How does a binder grip a helical surface where small hydrophobic side chains lie among long, charged ones? Covering the greasy parts sheds water favorably, but burying a charge without a partner is costly. That is the problem a nanobody faces on this protein phosphatase from a flowering plant (Mesangiospermae).

Target sequence: MFNSNQALHVANIGDSGFIVIRNGAVYDKSSPGSHKFNYPCRIKRGDDPSKFVVVYRIDLDDGDVIVTATDGLFDNLYNREIASVVFKSLQANLKPEEIAAVLAVRAQEVGKSETGWSPFADAVQAAGYVGYTGGKLDDVTVIVSLVQKFSK

Starting nanobody: QVQLQESGGGLVQAGGSLRLSCAASGTINPSDIMGWYRQAPGKERELVAGIMSDEVFFYADSVKGRFTISRDNAKNTVYLQMNSLKPEDTAVYYCAVLDLLVGSDLEDSTYWGQGTQVTVSS

Co-folded model of the target and the binder:
């Protein structure tokens, strides 16, 4: 298999995730939650952590943005909202660390709210709690990485 | 709908200080950035300073340490304190409210003031 230096390799465990944004739209993302019964969202005490690793390979382009975060972001902001914030923040010439701060503050504001739409509320409603609104108050960690390629 | 009114521009000698004010009418969402752009003749408009939720502050590298943005939520007003002014700070300064979530493009979702001239003489 060809493995170019333009590919992102991701080893993901637990409740962290990522999305790749290209031209203001979600290009790729990690899968939320459990995928198979032997791939839980949490590692139990005494387990071998390598059994819970999910590996991704993503071909990157110049200008791609990778948002890596804990569930505190993805439970509170829809991927389209994250993409919009990133796209407009780049238009405003914000640095990656500033974009991460904007995303984190926004996620915390949604997480404190008892009203409105969120991915968490959608999941709770899908589980049978019709009419549930608001976010999920949680710790938020966000890393924003801008892909830059050297010309050949 | 948001309307913005700037004040406080003028002529000042290099090394001097000015304080810009921007009073906002209408509703400003907590996730909006309130801030200041500037545009010098022949140059593109650039973000000078911004504030979000009183927790996140943005400064262009060229003004960091000299300019301070602040907000008075009771008056719905944002301020830009400009110290140690240089001739290259000469520009029209625009107050802006940036909505990073709504709309397809930053320009379409940004509210602008009329602008206030700042001129720094040597």

Every structure and every verdict on binding here is computed, not measured. Numbering runs sequentially along each chain, without an antibody scheme. Each design edits the running best, initially the starting nanobody, and replaces it only by ranking better.

Q: In the binder's CDR2 loop, Phe58 rests on target Leu94, Glu98 and Val102. What does Phe58 to Leu do?

A: The design ranks worse. Leucine still meets Leu94 and Glu98 but misses Val102, suggesting that it is too small to span the patch.

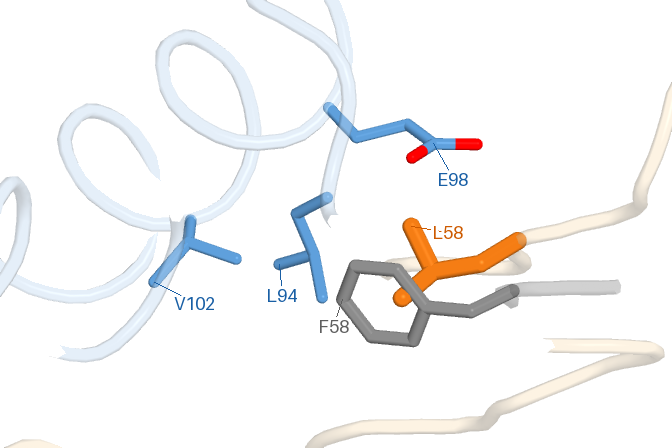
Phe58 to Leu, with the old side chain gray, the new one orange, and target Leu94, Glu98 and Val102 blue. Dashes in these pictures mark polar contacts in a single prediction; the description keeps to bonds found in a majority of the models.

Q: Ser31 in CDR1 grazes target Arg106 and Glu109. How does Ser31 to Thr fare?

A: It ranks about the same. Threonine lies against both residues and hydrogen-bonds to Arg106, but binder Ser53 loses its bond to Glu109, perhaps cancelling the benefit.

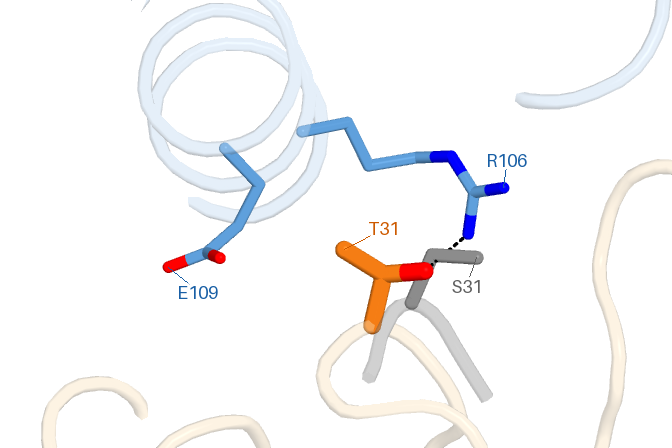
Ser31 to Thr, beside target Arg106 and Glu109.

Q: Leu100 in CDR3 touches target Val85 and Lys88 and has a backbone hydrogen bond with Ser84. What about Leu100 to Asp?

A: This is a predicted loss. The binder shifts, and aspartate forms a salt bridge and a backbone hydrogen bond with Lys88. Pairing charges apparently cannot repay the lost hydrophobic packing.

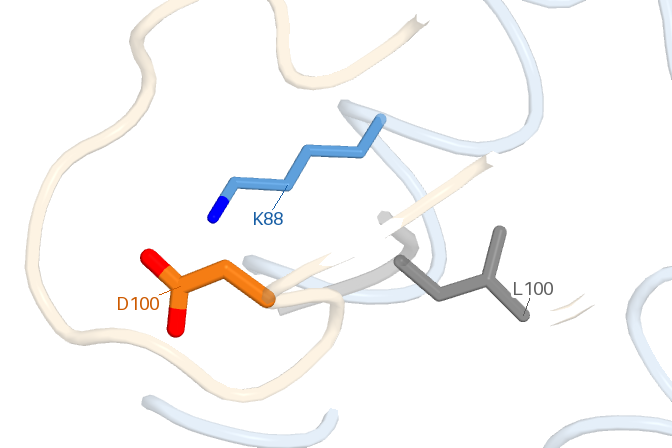
Leu100 to Asp near target Lys88, with the old binder overlaid on the new pose.

Q: Leu98 in CDR3 only brushes target Ala92. What follows from Leu98 to Asp?

A: It ranks far worse, and the complex cannot be modelled reliably. The leucine may support the loop's shape, or occupy a spot too sheltered for a charge.

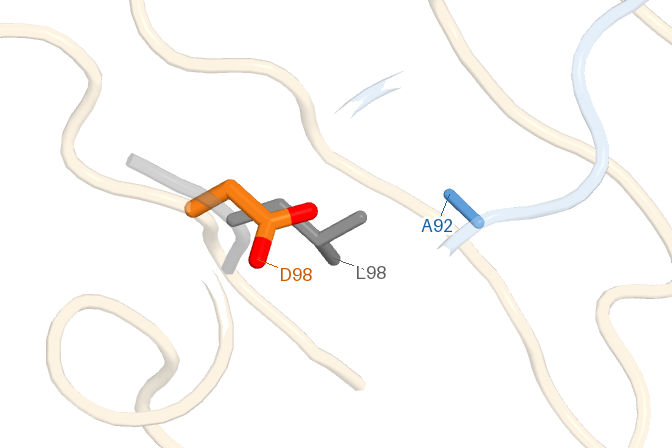
Leu98 to Asp, overlaid on the earlier pose near target Ala92.

Q: How about Phe58 to Ser, replacing the ring that covers target Leu94, Glu98 and Val102?

A: The predicted loss is large, and no trustworthy binding arrangement emerges. A small polar side chain probably leaves this patch uncovered.

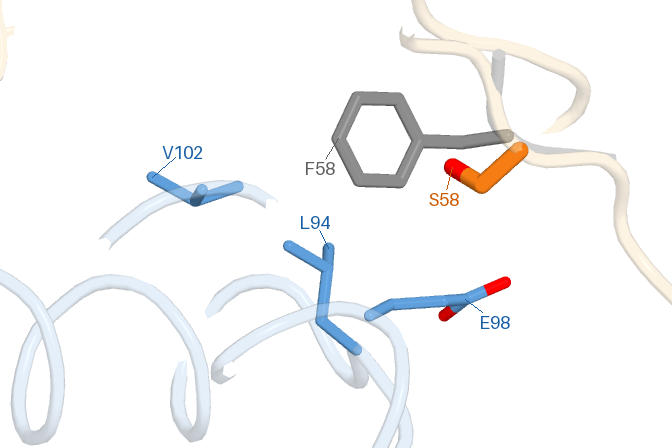
Phe58 to Ser, overlaid on the earlier pose with target Leu94, Glu98 and Val102.

Q: What does Leu100 to Gln do, where leucine lies against target Val85 and Lys88?

A: It ranks worse. Glutamine only skims target Val85, Lys88, Ser89 and Arg106. Since both neutral and charged polar replacements lose ground, this position seems to need hydrophobic bulk.

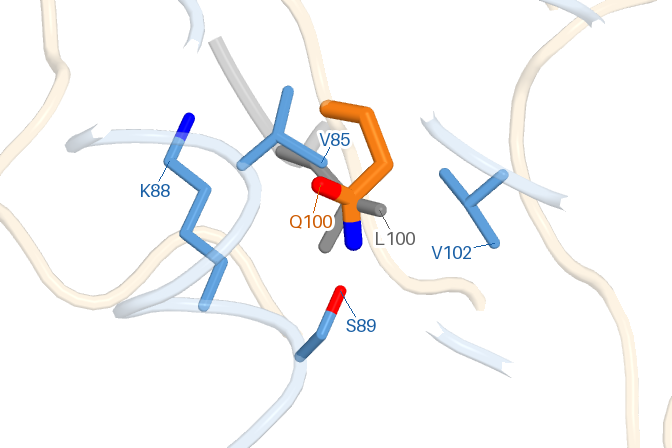
Leu100 to Gln, with target Val85, Lys88, Ser89 and Val102.

Q: Leu101 in CDR3 contacts target Glu81, Val85 and Arg106, with a backbone hydrogen bond to Ser84. How does Leu101 to Tyr compare?

A: The ranking hardly moves. Tyrosine keeps Arg106 and makes a backbone bond with target Lys88, but gives up the other contacts, in what looks like an even trade.

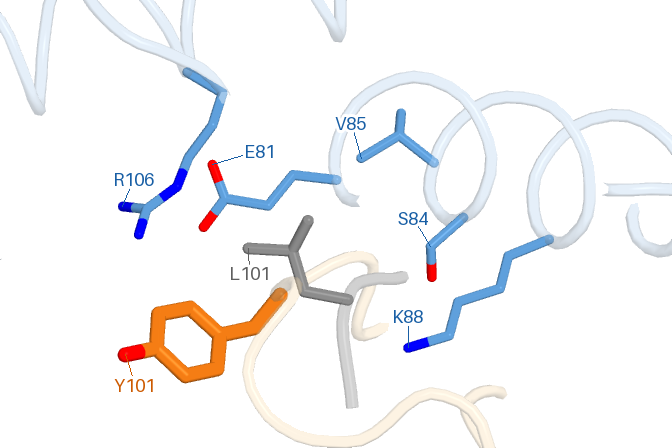
Leu101 to Tyr, among target Glu81, Ser84, Val85, Lys88 and Arg106.

Q: Pro30 in CDR1 is just within reach of target Glu109. What comes of Pro30 to Ser?

A: The design holds level. Serine hydrogen-bonds to Glu109, while binder Leu101 slips off target Arg106. The new bond may do little more than replace one to water.

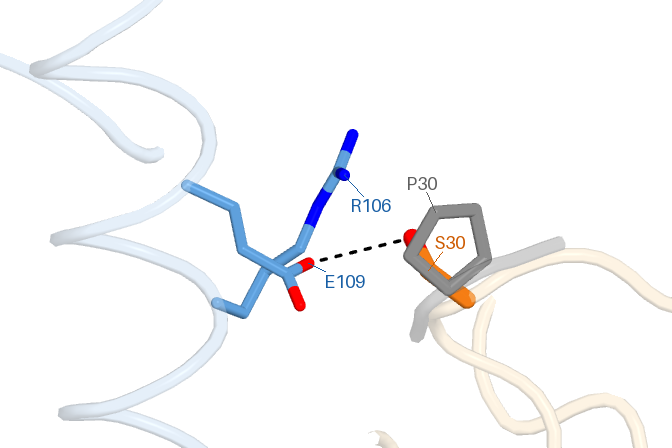
Pro30 to Ser, near target Arg106 and Glu109.

Q: And Phe58 to Trp, at the position facing target Leu94, Glu98 and Val102?

A: This ranks far worse, leaving the binder's placement uncertain. Tryptophan is probably too bulky. Together with leucine and serine, it points to a patch closely matched to phenylalanine.

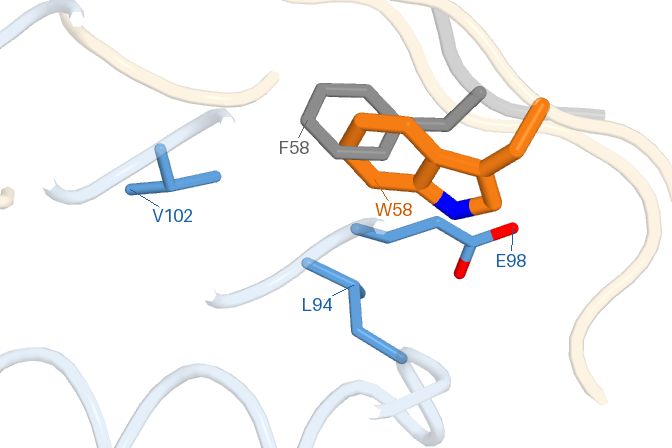
Phe58 to Trp, with target Leu94, Glu98 and Val102.

Q: Asp105 in CDR3 hydrogen-bonds to target Gln91. What is the effect of Asp105 to Leu?

A: There is no clear predicted change. Leucine settles against target Ser84 and Phe87, apparently exchanging a polar contact for packing of similar worth.

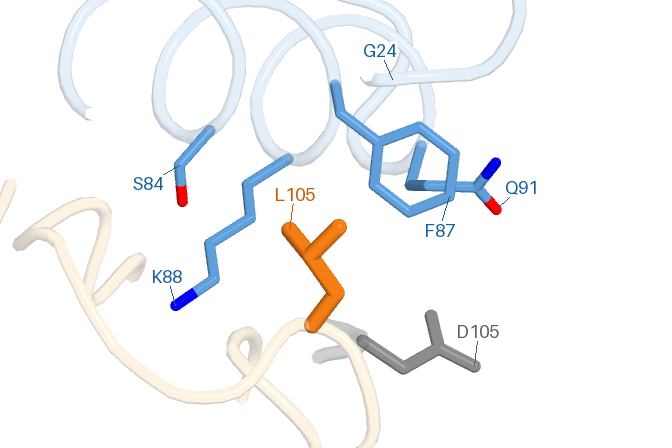
Asp105 to Leu, near target Ser84, Phe87, Lys88 and Gln91.

Q: What happens with Leu101 to Phe, where leucine meets target Glu81, Val85 and Arg106?

A: It ranks better and becomes the running best. The ring lies across target Val85, Val102 and Arg106, plausibly covering the valines and arginine's hydrocarbon stem. Tyrosine does not pack against those valines, perhaps because its hydroxyl favors another orientation.

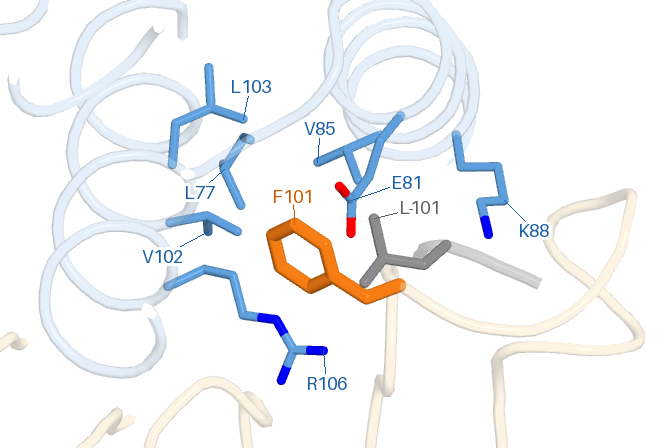
Leu101 to Phe, with target residues including Glu81, Val85, Val102 and Arg106.

Q: With Phe101 now on target Val85, Val102 and Arg106, how does Phe101 to Asp fare?

A: A predicted loss follows, so phenylalanine stays. Aspartate makes only a backbone hydrogen bond with target Lys88 and no salt bridge to Arg106. The missing nonpolar contact is the likely cost.

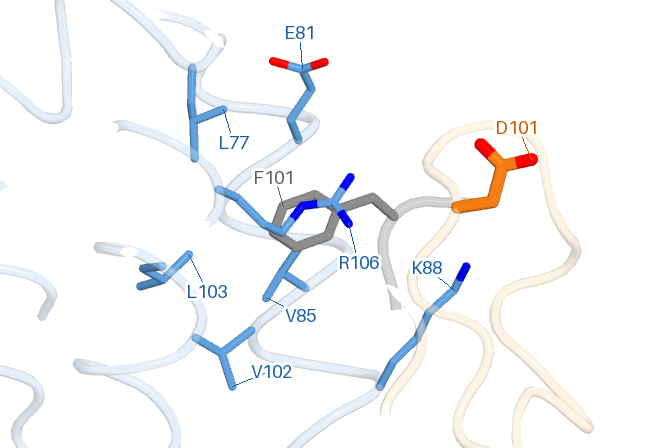
Phe101 to Asp, with target residues including Val85, Lys88, Val102 and Arg106.

Q: In the running best, Ser31 touches target Arg106 and hydrogen-bonds to Glu109. What about Ser31 to Tyr?

A: The two designs rank alike. Tyrosine keeps a bond to Glu109 and leans on it and on target Val105. As with threonine, extra contact here seems to count for little.

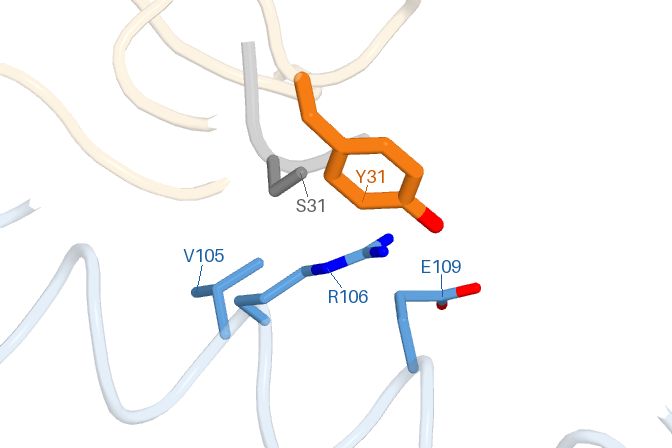
Ser31 to Tyr, beside target Val105, Arg106 and Glu109.

Q: Gly103 in CDR3 makes a backbone hydrogen bond with target Lys88. What does Gly103 to Thr bring?

A: It brings a predicted gain, and Thr103 joins Phe101 in the running best. Threonine has no stable contact with the target, so direct contacts do not explain the result. It may restrict the flexible loop: target Lys88 now bonds to the backbone of binder Asp99 and releases that of Leu100.

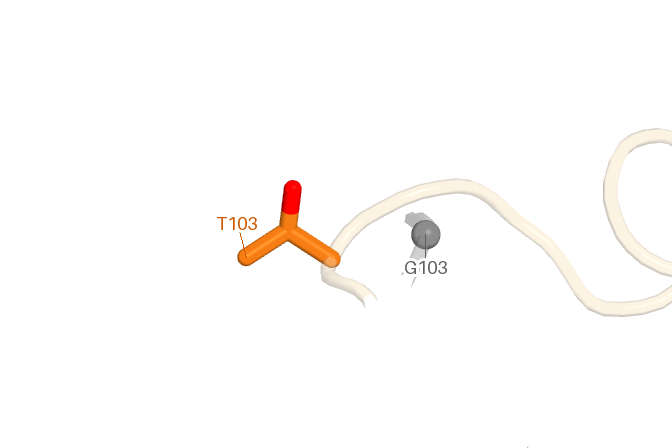
Gly103 to Thr, with no target residue near enough to draw.

Q: Ser109 in CDR3 also hydrogen-bonds to target Lys88. How does Ser109 to Asn turn out?

A: It ranks far worse. Asparagine scarcely reaches Lys88, and the backbone bonds from binder Asp99 to that lysine and from binder Tyr59 to target Lys95 disappear. Serine's short hydroxyl probably supplies a geometry that the longer amide cannot.

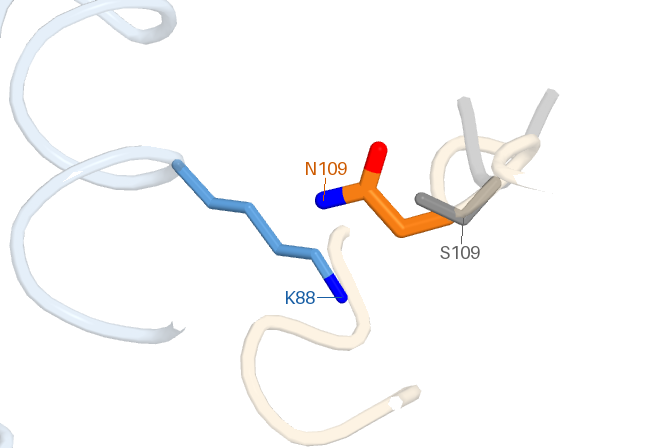
Ser109 to Asn, beside target Lys88.

Q: Val56 in CDR2 sits against target Ala101 and Val105. Where does Val56 to Leu land?

A: It comes out roughly even. Leucine keeps those contacts and adds target Val102, while binder Leu47 leaves target Asn93. Valine may already cover enough of this surface.

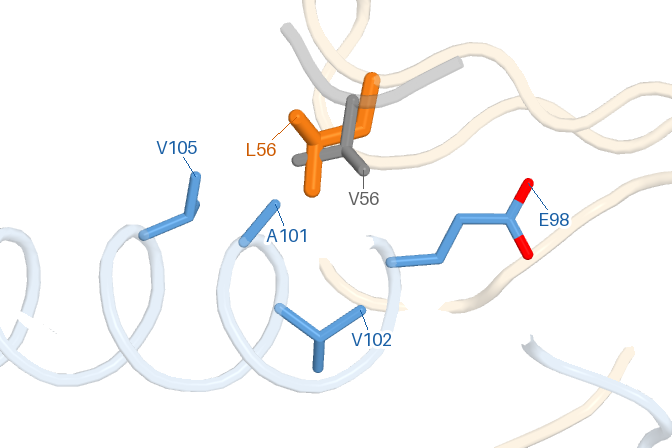
Val56 to Leu, with target Glu98, Ala101, Val102 and Val105.

Q: The binder's own Val102, in CDR3, has a backbone hydrogen bond with target Lys88. What does Val102 to Asp do?

A: The design ranks worse. That bond survives, but binder Val56 loses target Ala101 and binder Phe58 loses target Leu94. The added charge may disturb how the loop seats the rest of the nanobody.

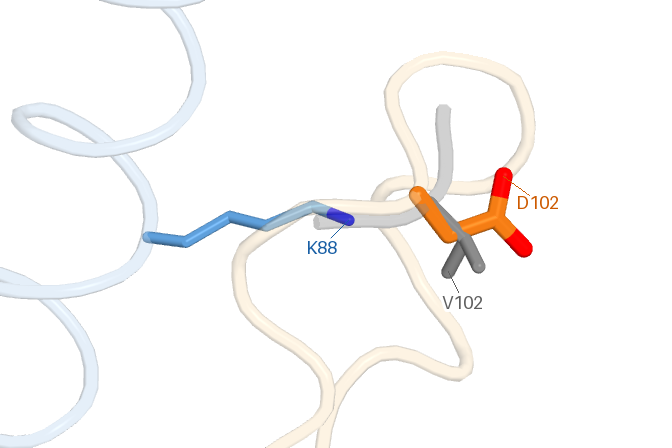
Binder Val102 to Asp, near target Lys88.

Q: Ser53 in CDR2 hydrogen-bonds to target Glu109. What results from Ser53 to Phe?

A: The ranking is essentially unchanged. The ring rests on target Val105 and Glu109, and this packing seems to offset the lost bond.

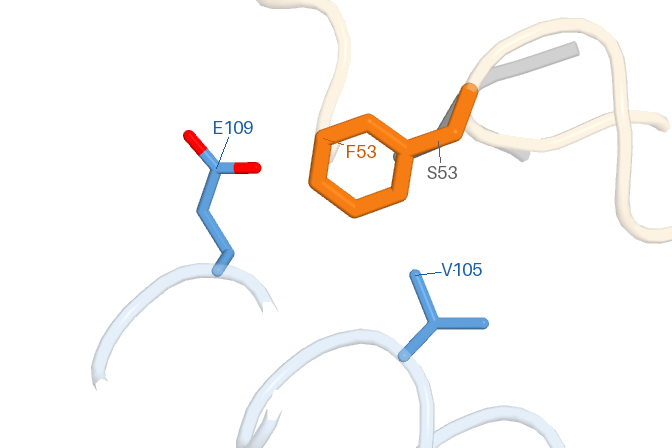
Ser53 to Phe, beside target Val105 and Glu109.

The best design overall carries Leu101 to Phe and Gly103 to Thr. It ranks far better than the start, although its interface is predicted with only moderate confidence.

Final sequence: QVQLQESGGGLVQAGGSLRLSCAASGTINPSDIMGWYRQAPGKERELVAGIMSDEVFFYADSVKGRFTISRDNAKNTVYLQMNSLKPEDTAVYYCAVLDLFVTSDLEDSTYWGQGTQVTVSS

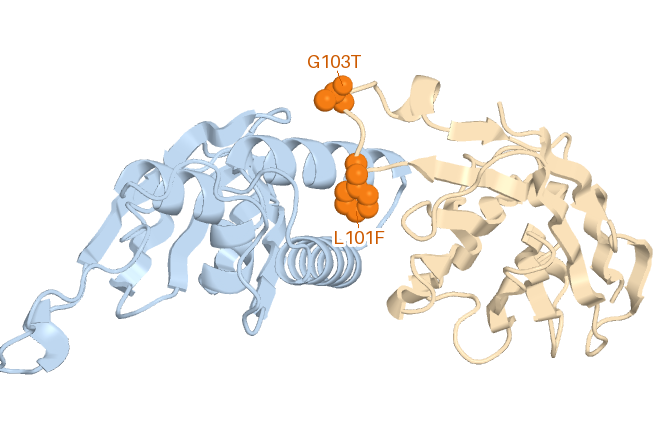
The whole complex, with the target pale blue, the binder pale orange, and the Phe101 and Thr103 side chains as orange spheres.

The predictions favor well-fitted hydrophobic side chains at the heart of this interface: binder Phe58 over target Leu94, Glu98 and Val102, binder Leu100 against target Lys88 and Val102, and binder Phe101 across target Val85, Val102 and Arg106. They also favor holding target Lys88 with CDR3 backbone groups and the small hydroxyl of binder Ser109, with threonine at binder position 103 possibly steadying the loop.

Binder positions 30, 31, 53, 56 and 105 tolerate the replacements tried, but new contacts there bring no predicted gain. The predictions argue against resizing Phe58, making Leu100 polar, replacing Ser109 with a longer amide, or putting aspartate at binder positions 98, 100, 101 or 102, however inviting the target's nearby positive charges look.